# A helical minibinder on a bacterial rhodanese domain

The starting design was a 65-residue, three-helix minibinder that lay with its second and third helices against a bacterial rhodanese domain-containing protein. All structures and binding effects described here were predicted by computer, and none was measured in a laboratory.

Target sequence: MVARKTIDELLAQARAGLVRVGPHEARDAIRGGALLIDIRSESQRAADGIVPDAIWFARNVLEWRCDPSCEARDDRVGGLERRLIVMCDAGYQSSLGAATLQQLGFASATDLVGGFQAWRAAGLQVAALVETSETR

Starting binder sequence: NNYEEMKELIIRKFEEFIEELEEEGADEEDIEFAVDVLEYAIEENESEEKLFFLFKEIKEYIESQ

A model of the two together, with the target as the first chain:
């Protein structure tokens, strides 16, 4: 039987291994070759817009799109040495995702403090989601 | 209405946190980060729920440094 943990304990455990970045640090990291991964829902992206330089993997598929062993892996992710920055809406779900990516071997994976909301609050570039018939 | 009253309370708590940062001589970057998030949330008329979670996130991050 597995001992119970609260969500706050799981979040703290996930964050213990992360060197989390704020919006300006994230923008600088992206300019230096890091990959920003937007894990927000399609409805959040449609409602609030996107970060143009980010790629999108919905939270429910994040690990399969990144894991080198998976057929569904997206080649844009690059190698295990690549710095991956996970972005959710407010900075909570992304910490869990980033910790899991470290378990997959992305030792530098982390997440964006305050998520998309903090990014746009900092005045960084945002664009409207342009819908195409083939976005997935 | 009750949602607007709760939102105003959260804004006041967020403002009080920023004032504490200023009085304690916190890094200007941390103060600016908190201010940016609060001001943008007000300008966009964000929901009380989202504002609460943003406040909690920012406060915990700054205090953990």
């Amino acid at each position: 039987m597995v001992a119970r943990k609260t969500i706050d304990e799981l979040l703290a455990q996930a964050r213990a291994g992360l060197v989390r970045v704020g919006p300006h640090e994230a923008r600088d990291a992206i300019r230096g070759g890091a990959l920003l991964i937007d894990i927000r829902s399609e409805s959040q992206r449609a409602a609030d817009g996107i970060v143009p330089d980010a790629i999108w993997f919905a939270r429910n598929v994040l690990e399969w799109r990144c894991d080198p062993s998976c057929e569904a892996r997206d080649d844009r992710v690059g190698g295990l040495e690549r710095r991956l920055i996970v972005m959710c809406d407010a900075g909570y779900q992304s910490s869990l995702g980033a910790a899991t990516l470290q378990q997959l071997g992305f030792a530098s994976a982390t997440d964006l403090v305050g998520g998309f909301q903090a990014w746009r609050a900092a005045g960084l570039q945002v664009a409207a989601l342009v819908e195409t018939s083939e976005t997935r | 209405n009750n949602y607007e009253e709760m939102k105003e309370l959260i804004i006041r708590k967020f403002e009080e946190f920023i004032e504490e940062l200023e009085e304690e001589g916190a890094d200007e970057e941390d103060i600016e980060f908190a201010v940016d998030v609060l001001e943008y949330a007000i300008e966009e008329n964000e929901s009380e729920e989202k504002l609460f979670f943003l406040f909690k996130e920012i406060k915990e991050y700054i205090e953990s440094q």

Binder helix 2 rested Phe33, Val37 and Tyr40 on a largely nonpolar stretch of the target, running from Pro23 and Val113 to Ala118 and Ala121. Helix 3 made more charged contacts, with its Glu57 reaching the target's Arg15 and Arg20. Each step mutated the best binder so far, called the reference, which at first was this design.

## The nonpolar patch and its charged rim

In step 1, when it came to tyrosine 40 to arginine and lysine 50 to alanine, predicted binding got worse. The binder's Tyr40 had lain against the target's Arg120 and Ala121, and its Lys50 had formed a salt bridge with target Asp89. The variant could not be placed reliably, so its contacts were unknown, but a new positive charge beside Arg120 and the missing bridge were both plausible costs.

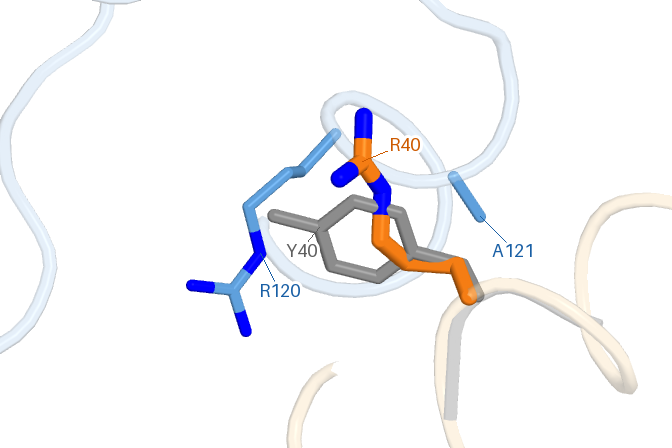
Tyrosine 40 to arginine near target Arg120 and Ala121, with the old side chain gray, the new one orange and target residues blue. Dashes in these pictures mark polar contacts in a single prediction; the text counts only contacts that most of the models share.

In step 2, phenylalanine 33 to isoleucine and valine 37 to isoleucine rendered the binder less potent in the prediction. Phe33 had covered the target's Pro23, Val113 and Ala118, and Val37 had also met Ala118. No dependable binding arrangement emerged. Both replacements were still hydrophobic, so shape may have been the difficulty: isoleucine branches close to the backbone and fills space differently.

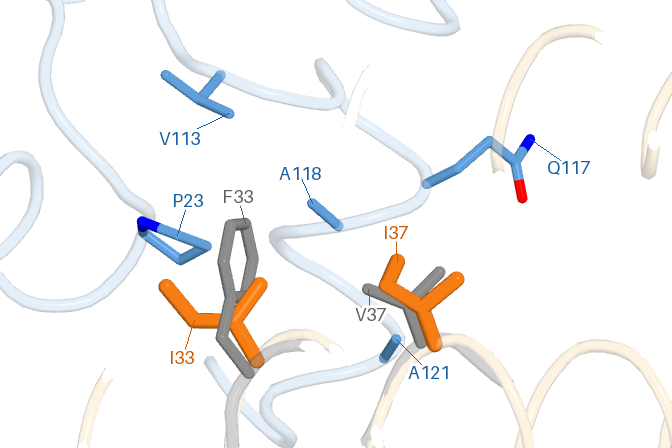
Valine 37 to isoleucine and phenylalanine 33 to isoleucine, with target Pro23, Val113 and Ala118.

The thing to know about step 3, lysine 56 to tryptophan and tyrosine 61 to valine, was that it weakened the modelled interaction. Lys56 had paired with the target's Asp8, and Tyr61 had leaned on target Val113. The new complex was too uncertain to read, but tryptophan cannot supply that charge, and valine has much less reach than tyrosine.

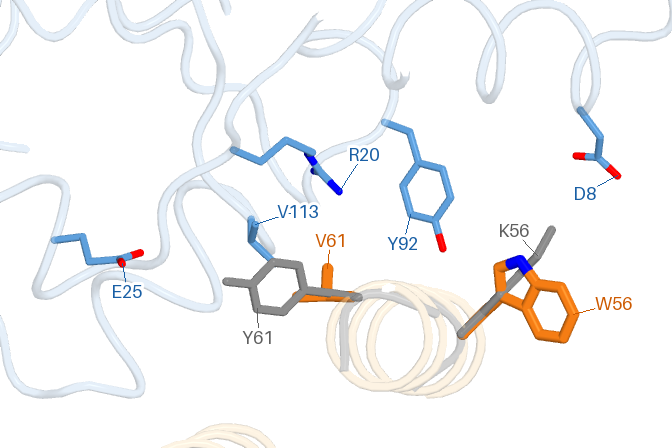
Lysine 56 to tryptophan and tyrosine 61 to valine, laid onto the earlier pose near target Asp8 and Val113.

Step 4 combined phenylalanine 33 to serine, tyrosine 40 to alanine, glutamate 46 to tyrosine and glutamate 57 to arginine, and computed binding got worse. Two packing rings disappeared, along with the acid that had paired with target Arg120. Glu57 had bridged to the target's Arg15 and Arg20, which would probably repel an arginine. With no settled placement, these costs could not be separated.

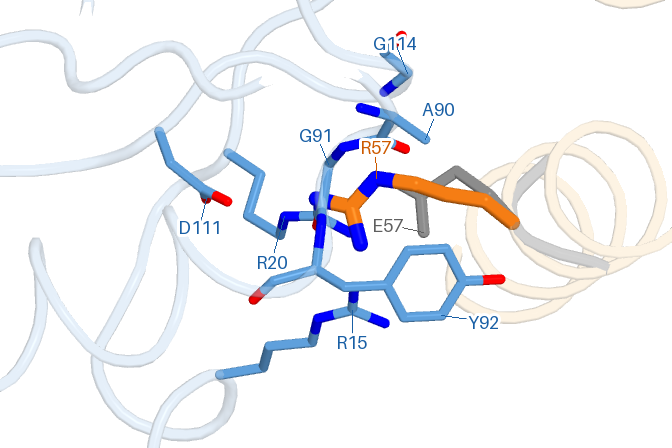
Glutamate 57 to arginine, laid onto the earlier pose beside target Arg15 and Arg20.

In step 5, phenylalanine 33 to arginine, aspartate 36 to glycine, lysine 56 to phenylalanine and tyrosine 61 to glutamate made for a less potent predicted binder. Charges replaced both rings that had touched target Val113, and target Asp8 lost its lysine partner. Asp36 had only grazed the target, but glycine tends to loosen a helix. How the variant sat remained unresolved.

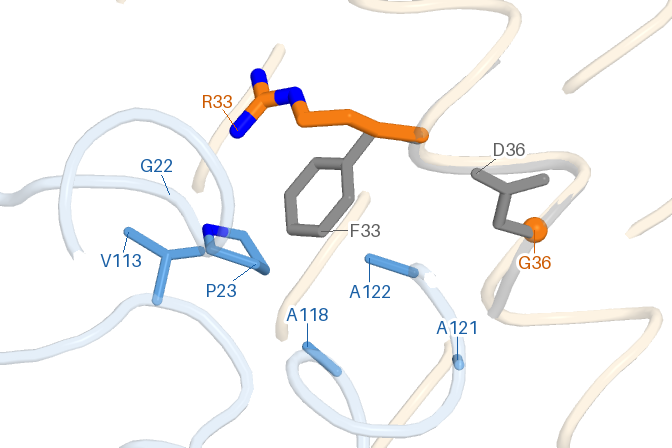
Phenylalanine 33 to arginine and aspartate 36 to glycine, laid onto the earlier pose near target Pro23, Val113 and Ala121.

Step 6, lysine 50 to threonine and glutamate 57 to leucine, weakened the predicted interaction. Besides its two salt bridges, Glu57 had hydrogen-bonded to the backbone of target Gly114. Leucine's side chain can do neither job, and threonine lacks the charge that had suited target Asp89. No trustworthy complex was obtained, and the starting design remained the reference.

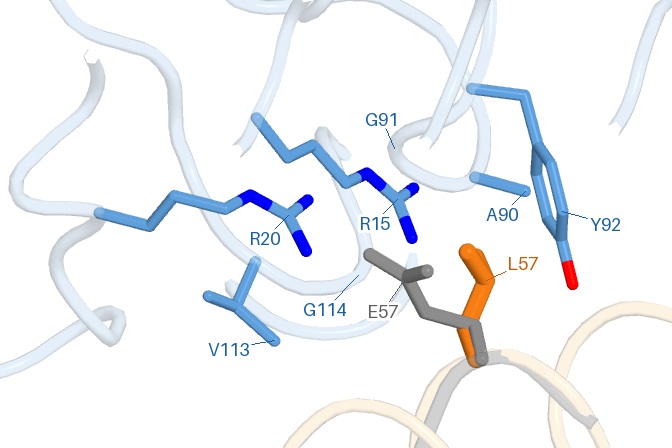
Glutamate 57 to leucine, laid onto the earlier pose among target Arg15, Arg20 and Gly114.

## Around the target's Gln117 and Arg120

In step 7, when it came to tyrosine 40 to histidine and glutamate 46 to leucine, predicted binding got far better. His40 kept tyrosine's packing on the target's Arg120 and Ala121, and added both packing and a hydrogen bond with Gln117. Leu46, in the binder's loop, gave up the salt bridge to Arg120 and settled against Gln117 too.

Elsewhere, binder Leu54 reached target Gly114, while Val37 left target Ala118 and Lys50 let go of target Asp89 and Gln117. A closer fit around Gln117 may have outweighed those losses, although neither mutation could be credited alone. Both were carried forward in the new reference.

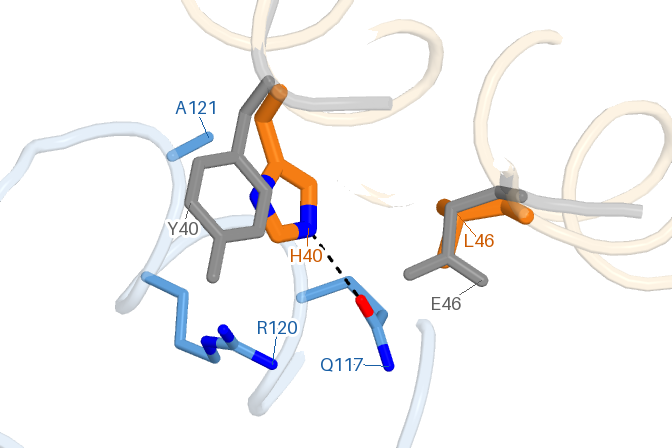
Tyrosine 40 to histidine and glutamate 46 to leucine, with target Gln117, Arg120 and Ala121.

In step 8, phenylalanine 33 to tyrosine, leucine 46 to threonine, phenylalanine 53 to tyrosine and lysine 56 to glutamine rendered the binder far less potent in the model. Phe33 had faced a nonpolar patch and Phe53 the target's Tyr92, where added hydroxyls might have been buried without partners. Threonine shortened the side chain that had met target Gln117, while Lys56 had been making little contact. These explanations stayed tentative because the variant found no clear position.

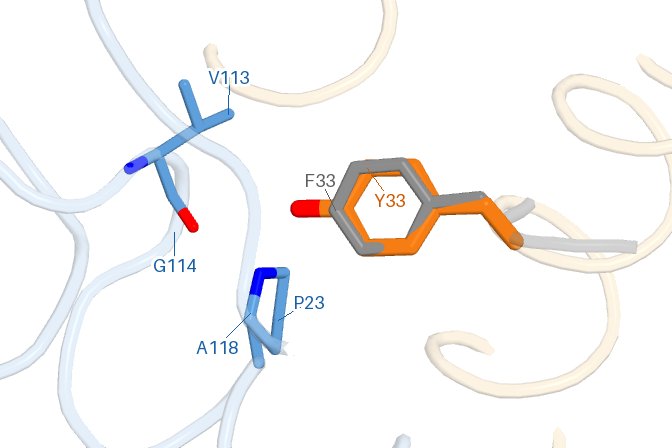
Phenylalanine 33 to tyrosine, laid onto the earlier pose near target Pro23, Val113 and Ala118.

The thing to know about step 9, glutamate 44 to serine, leucine 46 to arginine, leucine 54 to alanine and glutamate 57 to alanine, was that it greatly weakened the computed interaction. It removed the acids serving the target's Arg120, Arg15 and Arg20, together with both leucines on Gln117. Losing charge pairing and packing at once probably explained why no convincing complex formed. The step 7 design stayed the reference.

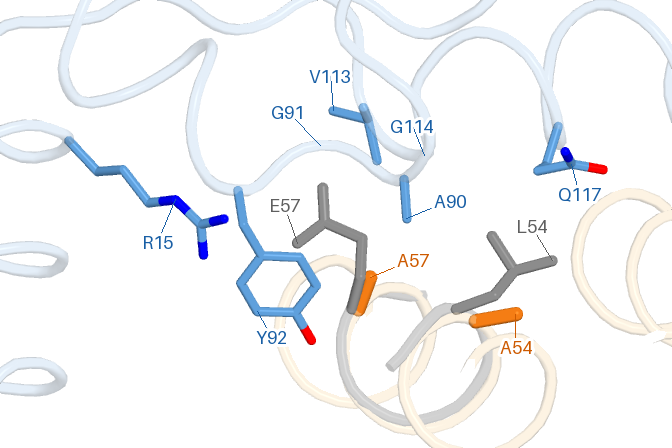
Glutamate 57 to alanine and leucine 54 to alanine, laid onto the earlier pose near target Arg15, Gly114 and Gln117.

## The target's arginine pair and Pro23

Step 10 brought methionine 6 to arginine, phenylalanine 33 to leucine, glutamate 57 to aspartate and isoleucine 58 to valine, and predicted binding got better. The shorter Asp57 kept the bridges to the target's Arg15 and Arg20, the hydrogen bond to Gly114 and the packing on Gly91, but withdrew from Tyr92 and Val113. Leu33 retained only target Pro23. Binder position 6 made no steady contact, and position 58 remained marginal.

Meanwhile, the binder's Asp36 and Val37 came to rest on target Ala121 and Ala118, and Lys56 paired with target Asp8 again, though Phe53 lost a backbone hydrogen bond to target Tyr92. Smaller side chains may have let the helices seat differently. All four mutations passed into the new reference.

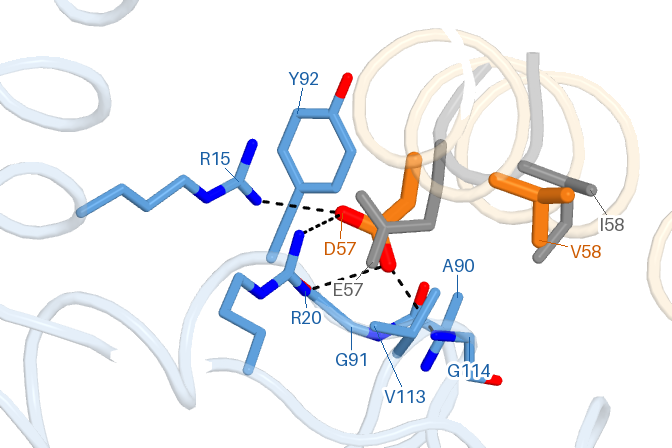
Glutamate 57 to aspartate and isoleucine 58 to valine, with target Arg15, Arg20, Gly91 and Gly114.

In step 11, phenylalanine 17 to tyrosine, leucine 33 to phenylalanine, histidine 40 to tyrosine and aspartate 57 to glutamate rendered the binder far less potent in the prediction. Phe33 and Glu57 recovered their broader contacts, Tyr40 made the same ones as histidine, including the hydrogen bond to target Gln117, and Tyr17 stayed off the interface. However, binder Val37, Leu54 and Tyr61 came away from target Ala118, Gly114 and Arg20, respectively. The contacts did not readily explain so large a drop, though bulkier residues may have disturbed their neighbors' fit.

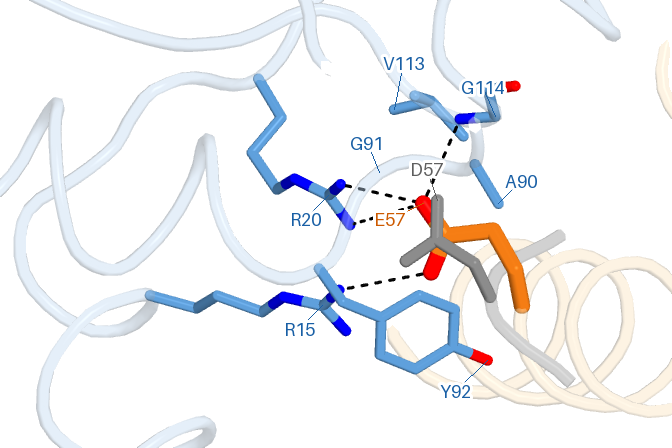
Aspartate 57 to glutamate, with target Arg15, Arg20, Tyr92 and Val113.

## Binder position 40 and the interface edges

Step 12, with glutamate 32 to arginine, leucine 33 to phenylalanine, aspartate 36 to glutamate and histidine 40 to phenylalanine, weakened the modelled interaction. Phe40 still lay on the target's Arg120 and Ala121 but lost Gln117, having no polar group to hydrogen-bond with it. Arg32 made no lasting contact and Glu36 only brushed the surface. Phe33 spread over the nonpolar patch while Val37 again left target Ala118. A few contacts gained along helix 3 apparently did not compensate.

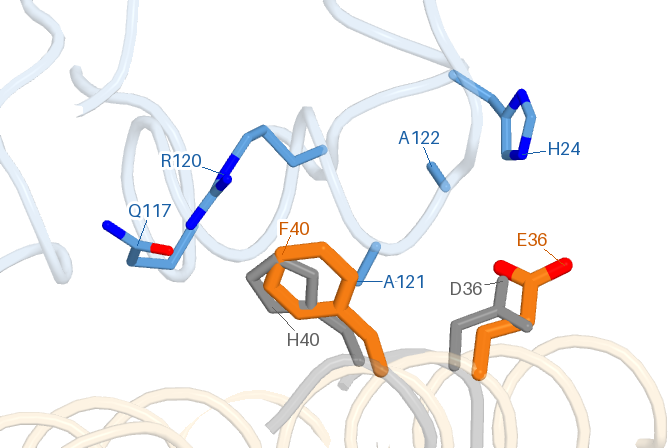
Histidine 40 to phenylalanine and aspartate 36 to glutamate, with target Gln117, Arg120 and Ala121.

In step 13, when it came to glutamate 32 to aspartate and lysine 56 to phenylalanine, computed binding got worse. Position 32 lost only a glancing touch on target His24. Phe56 gave up the salt bridge to target Asp8 and found nothing in exchange, and binder Glu60 also lost its bridge to target Arg15. The weaker charge pairing along helix 3 was the likelier cause.

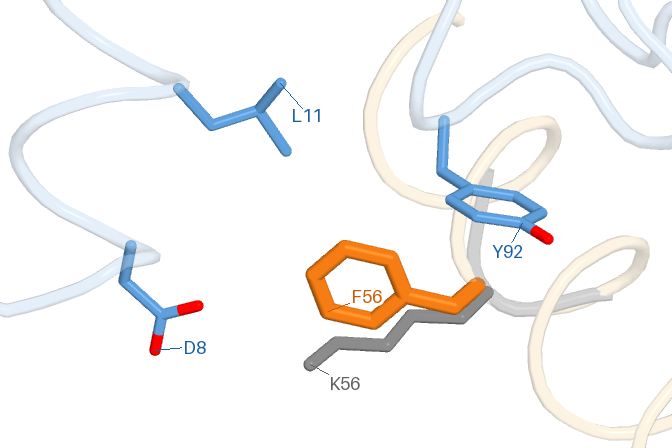
Lysine 56 to phenylalanine, with target Asp8, Leu11 and Tyr92.

In step 14, histidine 40 to glutamate, lysine 56 to valine, valine 58 to tyrosine and glutamate 60 to leucine left a far less potent predicted binder. Glutamate might have seemed a match for target Arg120, but it replaced the ring that had packed there. The partners of target Asp8 and Arg15 at positions 56 and 60 went too, and tyrosine may have crowded target Val113 and Gly114. The variant's placement was too doubtful to tell which mattered.

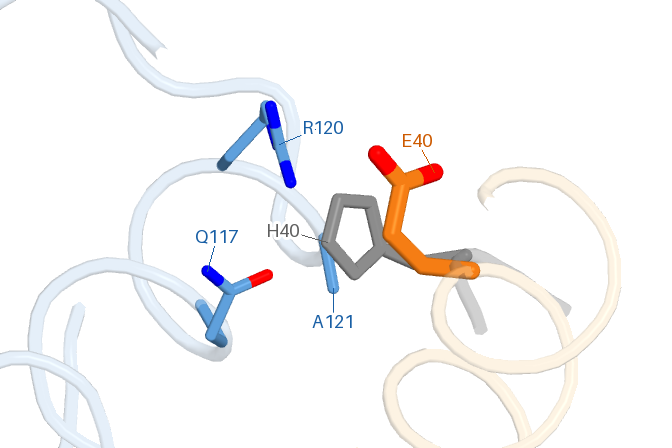
Histidine 40 to glutamate, with target Gln117, Arg120 and Ala121.

The thing to know about step 15, glutamate 32 to isoleucine, lysine 50 to methionine, leucine 54 to valine and tyrosine 61 to isoleucine, was that it sharply weakened the predicted interaction. In the reference, Lys50 had bridged to the target's Asp48, Leu54 had covered Gly114 and Gln117, and Tyr61 had rested on Arg20 and Val113. No reliable arrangement resulted, perhaps because methionine was uncharged and the replacements at 54 and 61 were too short.

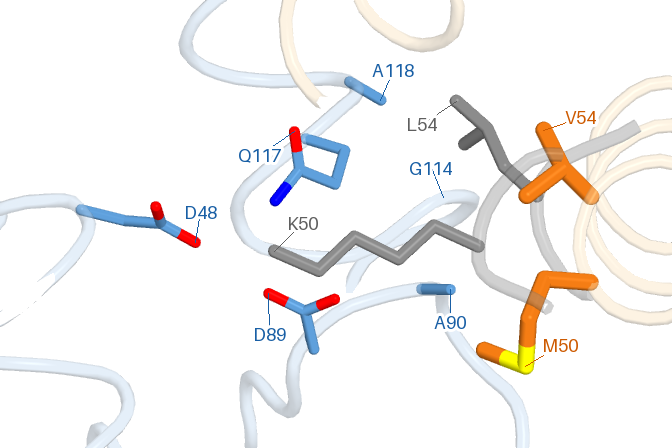
Lysine 50 to methionine and leucine 54 to valine, laid onto the earlier pose near target Asp48, Gly114 and Gln117.

In step 16, with arginine 6 to methionine, glutamate 32 to lysine, valine 35 to threonine and histidine 40 to phenylalanine, modelled binding got worse. The first three positions had little or no contact before or after. Phe40 again failed to engage target Gln117, and binder Glu44 lost its bridge to target Arg120, which suggested that the cost lay at this end of helix 2.

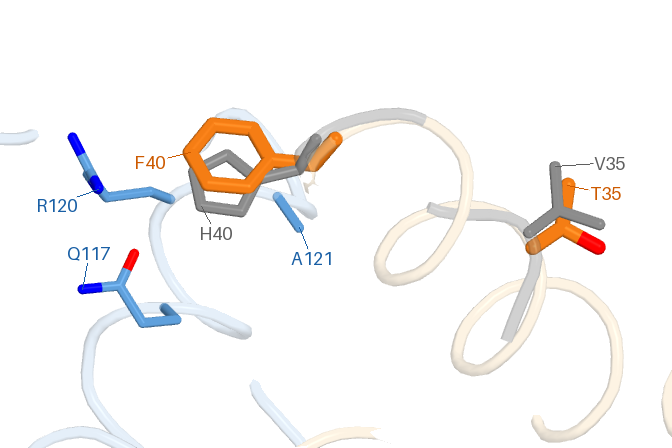
Histidine 40 to phenylalanine and valine 35 to threonine, with target Gln117, Arg120 and Ala121.

In step 17, asparagine 1 to serine, glutamate 22 to lysine, aspartate 30 to asparagine and histidine 40 to phenylalanine rendered the binder far less potent in the prediction. Only position 40 steadily touched the target, and it once more lost Gln117, although binder Asp57 gained a backbone hydrogen bond with target Tyr92. The contacts did not explain why this drop exceeded those of the other Phe40 variants, so the distant mutations may also have contributed.

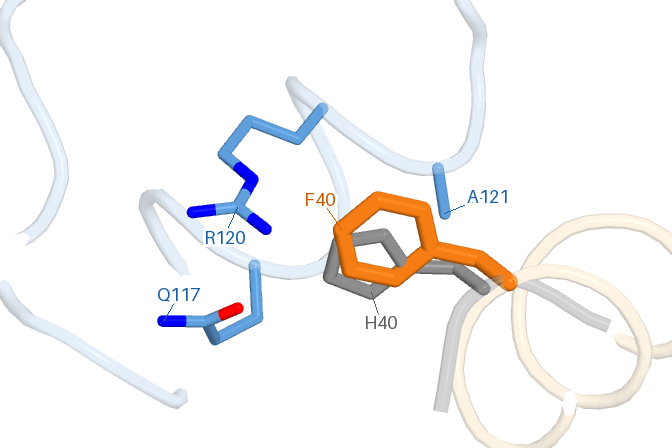
Histidine 40 to phenylalanine, with target Gln117, Arg120 and Ala121.

## What the target wanted from a binder

The best design was the one from step 10. It carried Arg6, Leu33, His40, Leu46, Asp57 and Val58, had a confidently modelled interface, and was predicted to bind far better than the starting design.

Final binder sequence: NNYEERKELIIRKFEEFIEELEEEGADEEDIELAVDVLEHAIEENLSEEKLFFLFKDVKEYIESQ

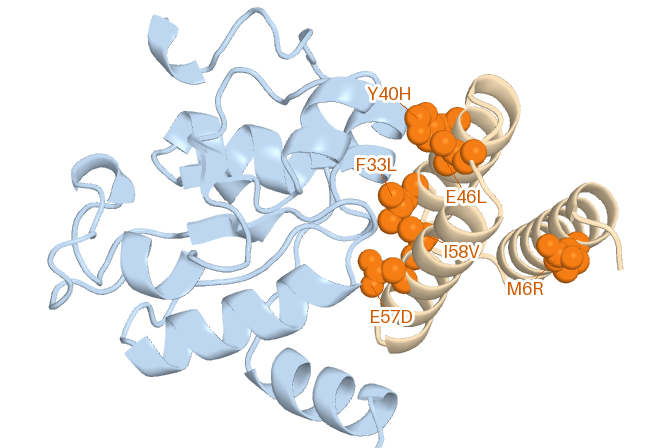
The whole final complex, with the target pale blue, the binder pale orange and the side chains that differ from the start as orange spheres.

Because mutations always came in groups, the lessons applied to combinations more firmly than to single residues. On helix 2, the predictions favored a compact polar ring, histidine, at position 40, packing on the target's Gln117, Arg120 and Ala121 and hydrogen-bonding to Gln117. It arrived together with leucine at loop position 46. Modest hydrophobic residues, Leu33 and Val37, suited the target's Pro23 and Ala118, and Glu44 paired with its Arg120.

On helix 3, the predictions favored matched charges: a short acid at 57 for the target's Arg15 and Arg20, Glu60 for Arg15, and lysines at 50 and 56 for Asp48 and Asp8. The binder's Phe53, Leu54 and Tyr61 supplied the packing around them.

The combinations to avoid, on these predictions, were those that neutralized or reversed these charges, shrank positions 54 or 61, put phenylalanine or a charged residue at 40, or restored the larger side chains at 33, 40 and 57 together.